Student: This site on a DUF1493 family protein from Chitinophaga mixes greasy helical faces with acidic and basic side chains. How can a helical minibinder cover the former without stranding a charge?

Target: MQVKAPIFQVFIWFNMKEEIFIDLLAFVYKQSRAFDIPITMETSIEGDLGITGDDGEDFIIQFSNRYSIDISNFYFTKYFHPEPSISSMPSEIKILTVGQLMKAIEAQRLDDNVING

Starting binder: QEEEEEFEEEELEERAERIFRKASEEVEEIFEEDGGGGPPINPEKVLKRIYASMAAFFEYLADKEDNEETKKMLRTILRFYAALNEAEEAEQ

Modelled complex:
Amino acid sequence: MQVKAPIFQVFIWFNMKEEIFIDLLAFVYKQSRAFDIPITMETSIEGDLGITGDDGEDFIIQFSNRYSIDISNFYFTKYFHPEPSISSMPSEIKILTVGQLMKAIEAQRLDDNVING
Amino acid sequence: QEEEEEFEEEELEERAERIFRKASEEVEEIFEEDGGGGPPINPEKVLKRIYASMAAFFEYLADKEDNEETKKMLRTILRFYAALNEAEEAEQ
């Protein structure tokens, strides 16, 4: 039976989010080397930080390794432009943001449902 | 153990020290593993950016929160990070 005020439990929950977000910010700065760019929940991994192609794949693998994220259902080509190609295009590239990575850490899974749900 | 009023103050002080230590360690890690090809950057500037990002994060959470007591707590945390960011201002 919980006798303590709900605010104390919410405080503990937000302390967890604090530590996770600090770690994520540092990870993104380390991977992107974009130290001149302020990073927020809306910062796009490809669009704002310039991480694309093989670098995008490496970023996601390192993200998965650091936070133990299940990426078995993550499709890189939905979120990162491939290397330049002569073939005709277009593909709809979805935006992947720092905030969505935070959701993936909380869910321990990165896929379309975590990103969009 | 400790009185409730002292518990709240102790929680805030312990939280501040934990956050500063965590952020400093993460920033140090960036420079240790770089090996020396990375851009020259002042670690204090990275800390200042992290504190600003944390303030924005808690503002976002407070804006989405319906419970007024929780909003107040989130805005208190926001002011904490704003204060940390201001403390780094003299080192621009």
């Amino acid at each position: 039976m919980q006798v303590k005020a709900p605010i104390f439990q919410v405080f503990i929950w937000f302390n967890m989010k604090e530590e996770i977000f600090i770690d994520l910010l540092a990870f993104v700065y380390k991977q992107s080397r974009a130290f001149d760019i302020p990073i927020t929940m809306e910062t796009s991994i490809e669009g704002d930080l310039g991480i694309t192609g093989d670098d995008g794949e490496d970023f996601i693998i390192q993200f998965s390794n650091r936070y133990s994220i299940d990426i078995s259902n993550f499709y890189f080509t939905k979120y990162f432009h491939p290397e330049p190609s002569i073939s005709s295009m277009p593909s709809e590239i979805k935006i992947l943001t720092v905030g969505q990575l935070m959701k993936a850490i909380e869910a321990q899974r990165l896929d379309d449902n975590v990103i969009n749900g | 153990q400790e009185e409730e009023e002292e518990f709240e103050e102790e929680e805030l002080e312990e939280r501040a020290e934990r956050i500063f230590r965590k952020a400093s360690e993460e920033v140090e890690e960036i420079f240790e593993e770089d090996g020396g090809g990375g851009p020259p950057i002042n670690p204090e500037k990275v800390l200042k950016r992290i504190y600003a990002s944390m303030a924005a994060f808690f503002e976002y959470l407070a804006d989405k929160e319906d419970n007024e007591e929780t909003k107040k707590m989130l805005r208190t945390i926001l002011r904490f990070y704003a204060a940390l960011n201001e403390a780094e201002e003299a080192e621009q």

Tutor: That depends on which side chain meets which patch. All the structures and binding changes here are computed, not measured. Mutations are always in the binder, and each round is compared with the current lead, initially the starting design.

Student: The first round is p.Glu29Arg with p.Met54Ala. Glu29 pairs with target Arg66, and Met54 lies against target Glu18, Phe21, Ile22 and Leu25.

Tutor: Predicted affinity falls sharply, and no reliable pose emerges. Alanine probably leaves a cavity, while the new arginine may repel target Arg66. The starting design stays.

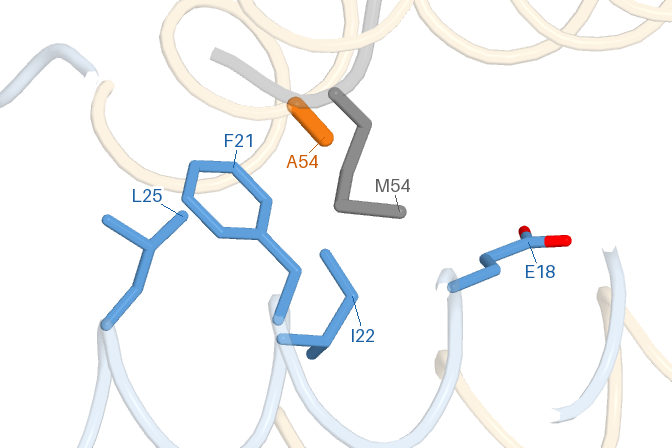
Binder p.Met54Ala near target Glu18, Phe21, Ile22 and Leu25, with the old side chain gray, the new one orange and target residues blue. Here and below, any dashes link polar atoms that lie close in one sampled model; a bond that most other predictions lack is treated as absent in the text.

Student: What about p.Asp34Glu, p.Ser53Pro, p.Leu61Arg and p.Leu74Gln? Asp34 pairs with target Arg33, Ser53 touches target Leu25 and hydrogen-bonds to the target's Ile39 backbone, and both leucines meet target Phe14.

Tutor: The modelled interaction gets much weaker, with no dependable placement, so these are dropped. Proline can disrupt a helix, and polar replacements may suit that aromatic ring poorly.

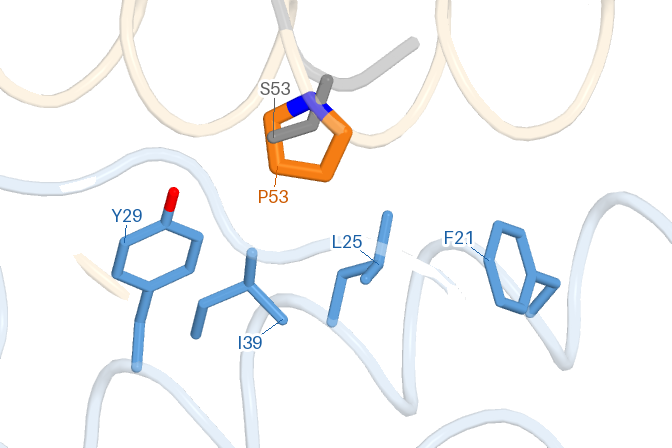
Binder p.Ser53Pro near target Phe21, Leu25, Tyr29 and Ile39.

Student: Next, p.Phe7Tyr and p.Phe58Tyr add hydroxyls. Phe7 touches target Phe8; Phe58 touches target Phe14 and Glu18.

Tutor: Predicted affinity falls, and neither is kept. Tyr7 retains its contact. Tyr58 hydrogen-bonds to target Glu18 but leaves Phe14, and binder Glu29 loses its salt bridge. The new bond may not repay those losses.

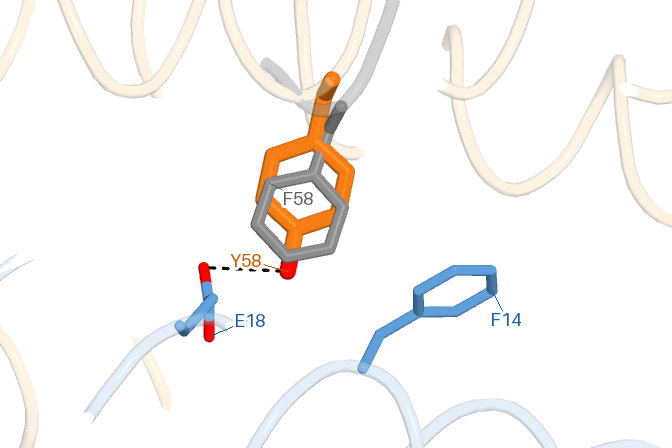
Binder p.Phe58Tyr beside target Phe14 and Glu18.

Student: And p.Ser53Leu with p.Thr70Ile? Ser53 has that backbone hydrogen bond, and Thr70 rests on target Phe14.

Tutor: The pair is rejected, as the modelled interaction gets far weaker. The pose is uncertain, but leucine cannot make serine's side-chain hydrogen bond and may be too bulky.

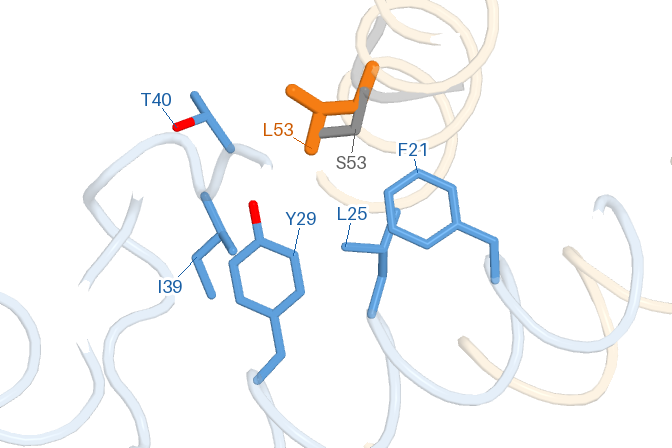
Binder p.Ser53Leu among target Phe21, Leu25, Tyr29, Ile39 and Thr40.

Student: Then come p.Phe7Val and p.Arg15Ser. Phe7 meets target Phe8, while Arg15 touches target Phe11, hydrogen-bonds to Asn15 and pairs with Glu18.

Tutor: Predicted affinity goes down, leaving the current lead in place. Val7 has no stable partner, and Ser15 keeps only the bond to target Asn15. Shorter reach is a plausible cause at either position.

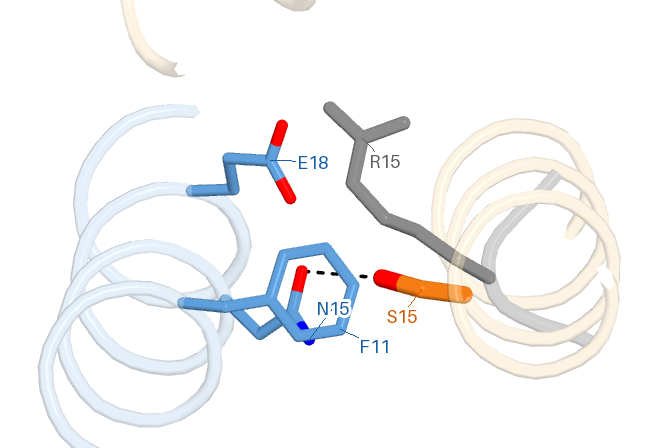
Binder p.Arg15Ser near target Phe11, Asn15 and Glu18.

Student: How about p.Glu26Asp, p.Ile41Ala, p.Leu61Val and p.Ile77Thr? Glu26 touches target Asp23 and Ala26 and pairs with Arg66. The other three respectively meet target Phe35, meet Phe14 and graze Glu18.

Tutor: Predicted affinity holds about level, and the current lead remains. Asp26 loses the salt bridge but stays near target Asp23, and the other three make no lasting contact. Those lost contacts may contribute little.

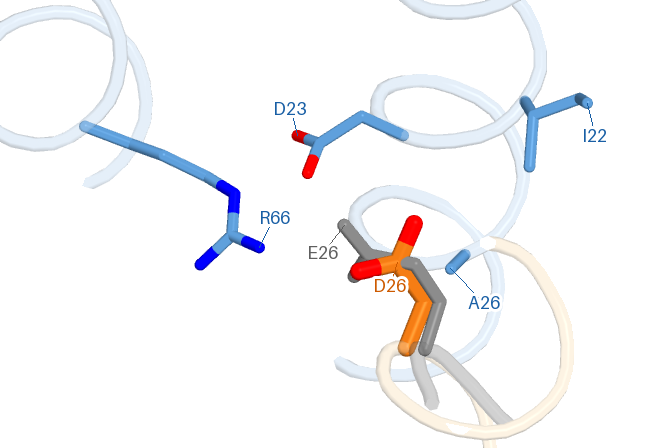
Binder p.Glu26Asp near target Ile22, Asp23, Ala26 and Arg66.

Student: Now p.Glu29Asp, p.Ser53Thr, p.Leu61Lys and p.Glu69Asp. The old residues respectively pair with target Arg66, bond to its Ile39 backbone, touch Phe14 and brush Ile7.

Tutor: A large fall in predicted affinity rules these out, and no pose is trustworthy. Threonine keeps a hydroxyl, but its extra methyl may crowd the site. With four mutations, the cause stays open.

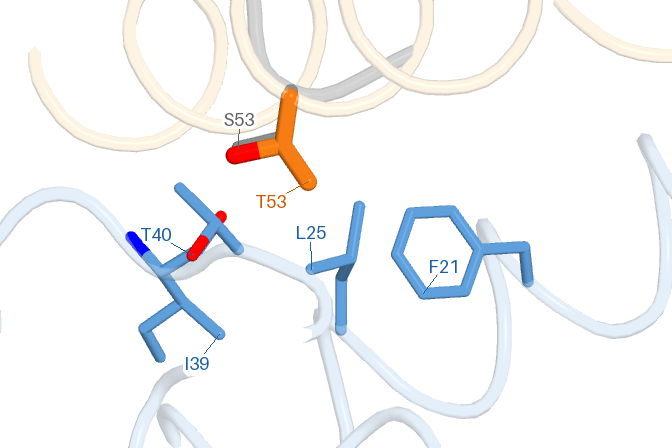
Binder p.Ser53Thr, laid onto the earlier design's pose, near target Phe21, Leu25, Ile39 and Thr40.

Student: Consider p.Arg18Tyr, p.Pro39Tyr, p.Phe58Asn and p.Leu61Ile. Arg18 bonds to target Asn15 and pairs with Glu19, and Pro39 grazes target Arg33. Phe58 and Leu61 share target Phe14.

Tutor: The modelled interaction gets much weaker, without a convincing pose, so none survives. Removing both a positive charge near acids and a ring near target Phe14 could explain it.

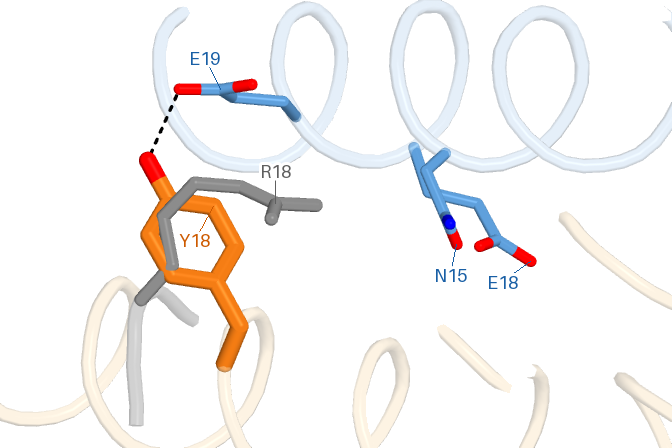
Binder p.Arg18Tyr near target Asn15, Glu18 and Glu19.

Student: What of p.Glu26Lys and p.Phe57Tyr? Glu26 sits between target Asp23 and Arg66, and Phe57 lies against target Lys17, Phe21 and Met41.

Tutor: Predicted affinity rises, making this the current lead. Lys26 forms a salt bridge with target Asp23, although it is near Arg66 and binder Lys22 loses its own bridge to Asp23. Tyr57 keeps the same partners. Relieving acid-to-acid repulsion is a likely reason, though neither mutation is isolated.

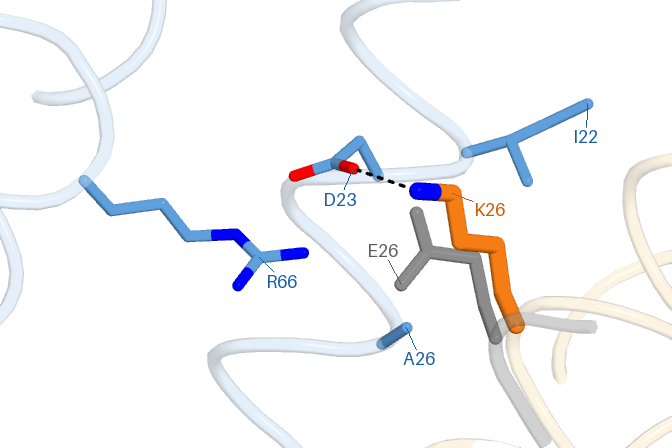
Binder p.Glu26Lys near target Ile22, Asp23, Ala26 and Arg66.

Student: From there, p.Arg15Gly and p.Leu61Asn? Arg15 engages target Asn15 and Glu18, and Leu61 touches target Phe14.

Tutor: The modelled interaction gets weaker, and both are set aside. Gly15 only skims target Phe11, Asn61 still meets Phe14, and binder Ile50 and Met54 leave target Leu25. Lost pairing or looser packing could be responsible.

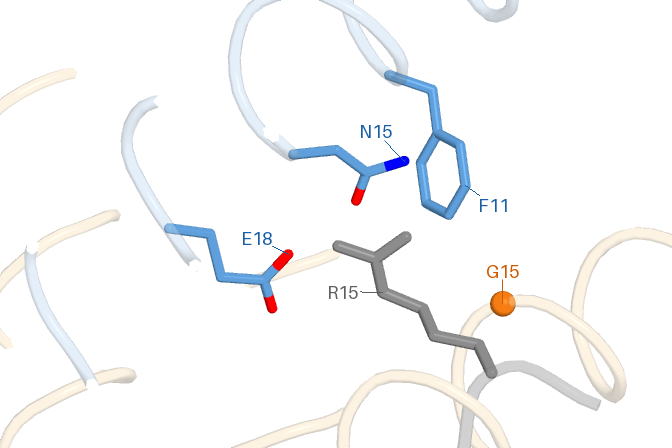
Binder p.Arg15Gly near target Phe11, Asn15 and Glu18.

Student: Next are p.Glu11Met, p.Arg49Val, p.Thr70Ile and p.Ile77Gln. Glu11 now lacks a stable partner. Arg49 touches target Tyr29 and Asp36 and bonds to the Phe35 backbone. Thr70 grazes target Val10 and Phe14, and Ile77 grazes target Glu18.

Tutor: The modelled interaction gets stronger, and all four join the current lead. Met11 reaches target Phe11, Val49 meets Tyr29 and Ile37, Ile70 meets Met1 and Val10, and Gln77 meets Phe14. Binder Ala52 and Ser53 also gain contacts, suggesting closer seating against the target loop. Since p.Thr70Ile is tolerated here, its earlier setback probably owes more to p.Ser53Leu.

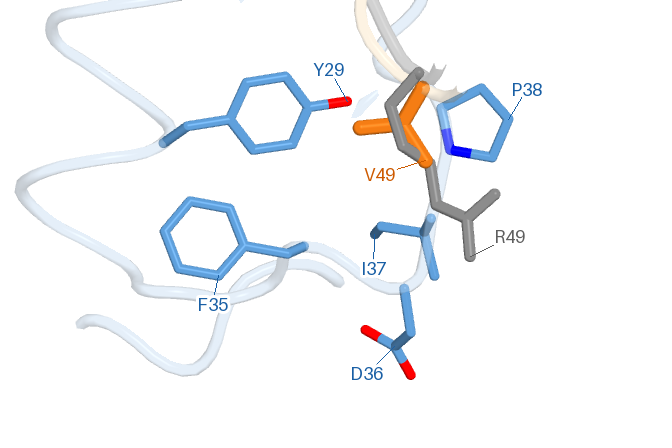
Binder p.Arg49Val near target Tyr29, Phe35, Asp36, Ile37 and Pro38.

Student: And p.Arg15Leu with p.Met54Glu? Arg15 now touches target Phe11, and Met54 spans target Glu18, Phe21, Ile22 and Leu25.

Tutor: Predicted affinity falls steeply, so the current lead stands. Leu15 meets target Phe14 and Asn15. Glu54 retains Phe21 but sits near the target's Glu18. Burying one acid beside another is probably costly.

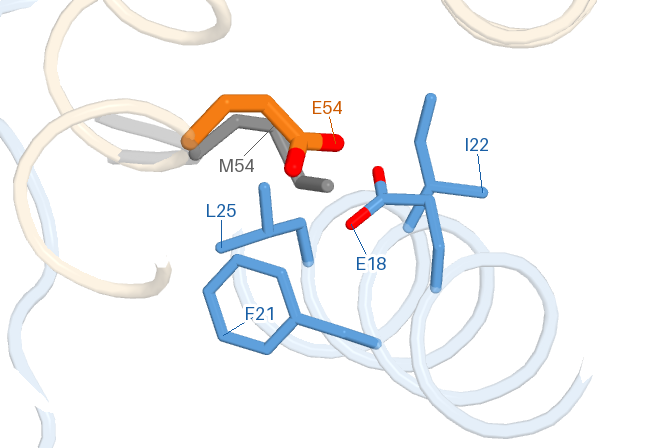
Binder p.Met54Glu among target Glu18, Phe21, Ile22 and Leu25.

Student: Then p.Arg15Gly with p.Asp34Ile? Arg15 rests on target Phe11, and Asp34 pairs with target Arg33.

Tutor: Up goes predicted affinity, and both are carried forward. Gly15 has no steady contact, while Ile34 lies against target Arg33 and Phe35. Nonpolar packing may outweigh an exposed salt bridge. Binder Arg15 had already lost its polar contacts, perhaps making it easier to spare.

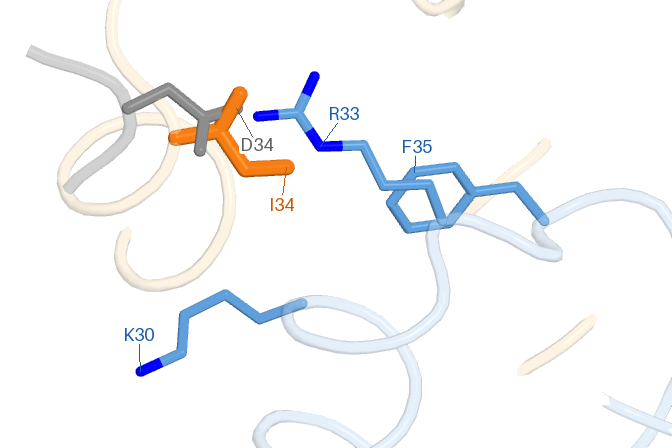
Binder p.Asp34Ile near target Lys30, Arg33 and Phe35.

Student: What happens with p.Ile50Arg and p.Tyr60Asn? Ile50 touches target Ile22 and Tyr29, and Tyr60 covers target Met41.

Tutor: The modelled interaction gets far weaker and the pose becomes unreliable, so both are discarded. Arginine likely brings charge into a greasy patch, while asparagine offers less cover than a ring.

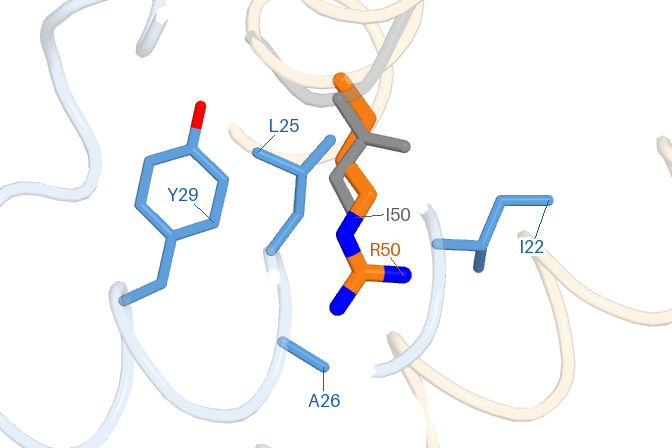
Binder p.Ile50Arg near target Ile22, Leu25, Ala26 and Tyr29.

Student: Take p.Ile30Leu and p.Ile70Glu. Ile30 meets target Ala26 and Phe35; Ile70 meets target Val10 and Phe14.

Tutor: Neither is adopted, because predicted affinity falls. Leu30 trades both partners for target Lys30, and Glu70 keeps only Val10. Each leaves an aromatic ring, so branching and polarity may both matter.

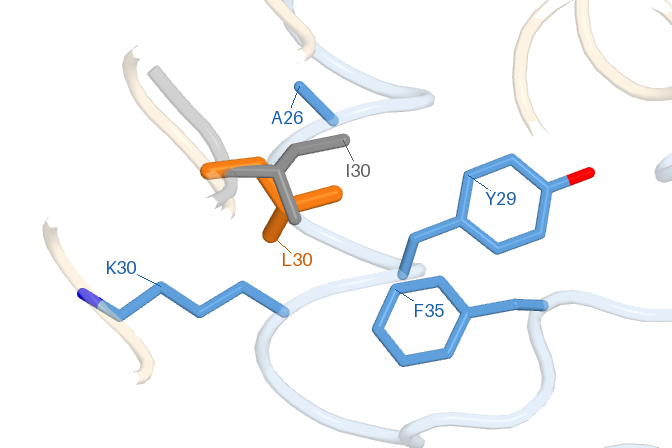
Binder p.Ile30Leu near target Ala26, Tyr29, Lys30 and Phe35.

Student: Now p.Ala23Val, p.Lys26Arg, p.Phe58His and p.Leu74Gly. Ala23 grazes target Ile22, and Lys26 touches target Ile22 and Ala26 and pairs with Asp23. Phe58 meets target Glu18, and Leu74 meets target Trp13 and Phe14.

Tutor: The modelled interaction gets weaker; the current lead is unchanged. Val23 reaches target Ile22, while Arg26 leaves it, keeps the salt bridge and nears Arg66. His58 touches target Phe14 and bonds to Glu18, but Gly74 hardly reaches Phe14. Losing leucine's packing and helix support may outweigh the gains.

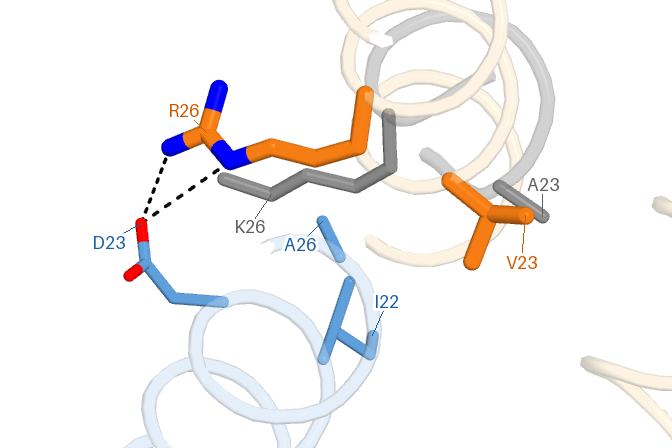
Binder p.Lys26Arg and p.Ala23Val near target Ile22, Asp23 and Ala26.

Student: How about p.Val46Gly and p.Leu74Ile? Val46 touches target Phe35, and Leu74 touches target Trp13 and Phe14.

Tutor: Predicted affinity falls a long way, and the pair is dropped. Gly46 loses contact, Ile74 keeps only target Phe14, and binder Met73 leaves that ring. Thinner packing at both ends of the site is the likely cause.

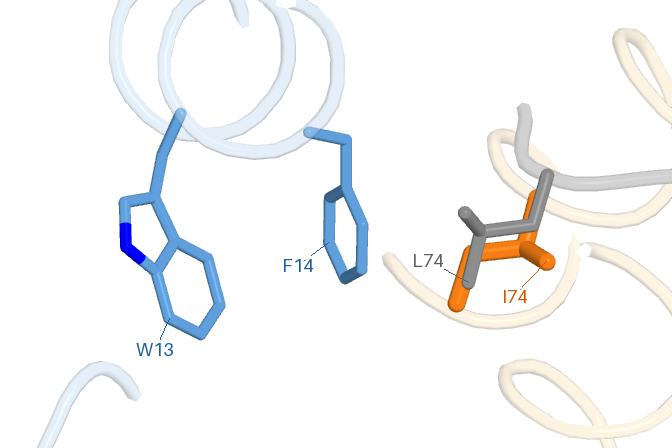
Binder p.Leu74Ile beside target Trp13 and Phe14.

Student: And p.Ala56Leu with p.Asp63Glu? Ala56 just brushes target Ile39 and Thr40, and Asp63 has no regular partner.

Tutor: This becomes the current lead, as the modelled interaction gets stronger. Leu56 rests on target Thr40, binder Val49 gains target Pro38, and binder Phe58 regains target Phe14. Glu63 still makes no steady contact, so leucine filling spare room is the likelier, unproven explanation.

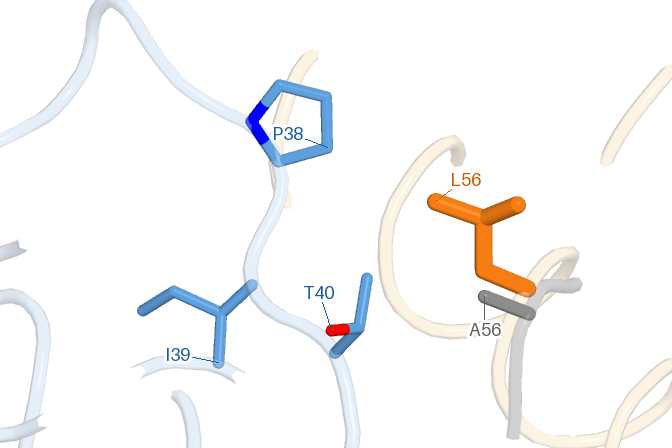
Binder p.Ala56Leu near target Pro38, Ile39 and Thr40.

Student: What about p.Tyr57Trp and p.Ile70Met? Tyr57 meets target Lys17, Phe21 and Met41, and Ile70 meets target Val10.

Tutor: Predicted affinity falls heavily, and neither is retained. Trp57 adds target Glu18 and Met70 keeps Val10, but binder Ile50 and Leu74 lose target Ile22 and Trp13 respectively. The larger ring may shift the binder, though the contacts hardly explain so large a fall.

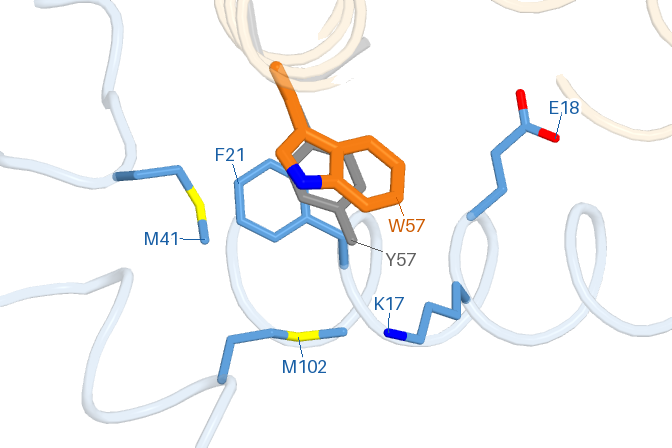
Binder p.Tyr57Trp near target Lys17, Glu18, Phe21, Met41 and Met102.

Student: Which design is best overall?

Tutor: The one completed by p.Ala56Leu and p.Asp63Glu. Its interface is confidently modelled, and its predicted affinity is far above the starting design's.

Final binder: QEEEEEFEEEMLEEGAERIFRKASEKVEEIFEEIGGGGPPINPEKVLKVIYASMALYFEYLAEKEDNEEIKKMLRTQLRFYAALNEAEEAEQ

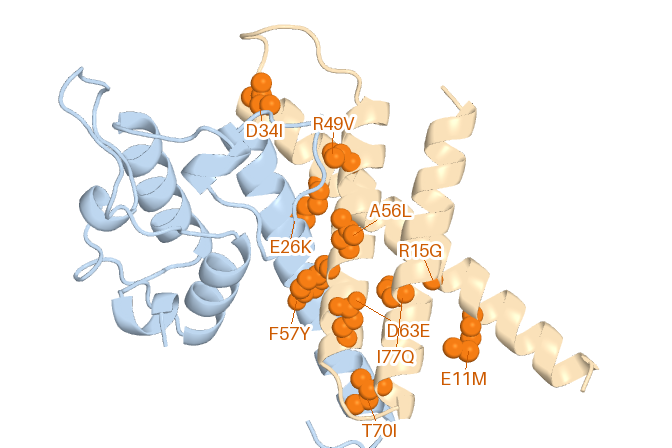
The final complex, with the target pale blue, the binder pale orange and side chains differing from the start as orange spheres.

Student: So what does this target want?

Tutor: The predictions favor a nonpolar core, with binder Ile50 and Met54 over the target patch of Phe21, Ile22, Leu25 and Tyr29. They favor binder Tyr57 and Tyr60 at target Met41, and binder Phe58, Met73 and Leu74 around target Phe14, with Ile70 reaching target Val10. Aliphatic side chains at binder positions 30, 34, 46 and 49 suit target Phe35, and leucine at 56 suits target Thr40.

Among polar binder residues, they favor little Ser53 bonding to target Tyr29 and the Ile39 backbone, Lys26 facing target Asp23, Glu29 facing target Arg66, and Arg18, Gln77 and Tyr81 around target Glu18. They argue against charge at binder positions 50 or 54, bulk or proline at 53, tryptophan at 57, and glycine at 46 or 74. Because mutations always come in groups, each preference remains an inference.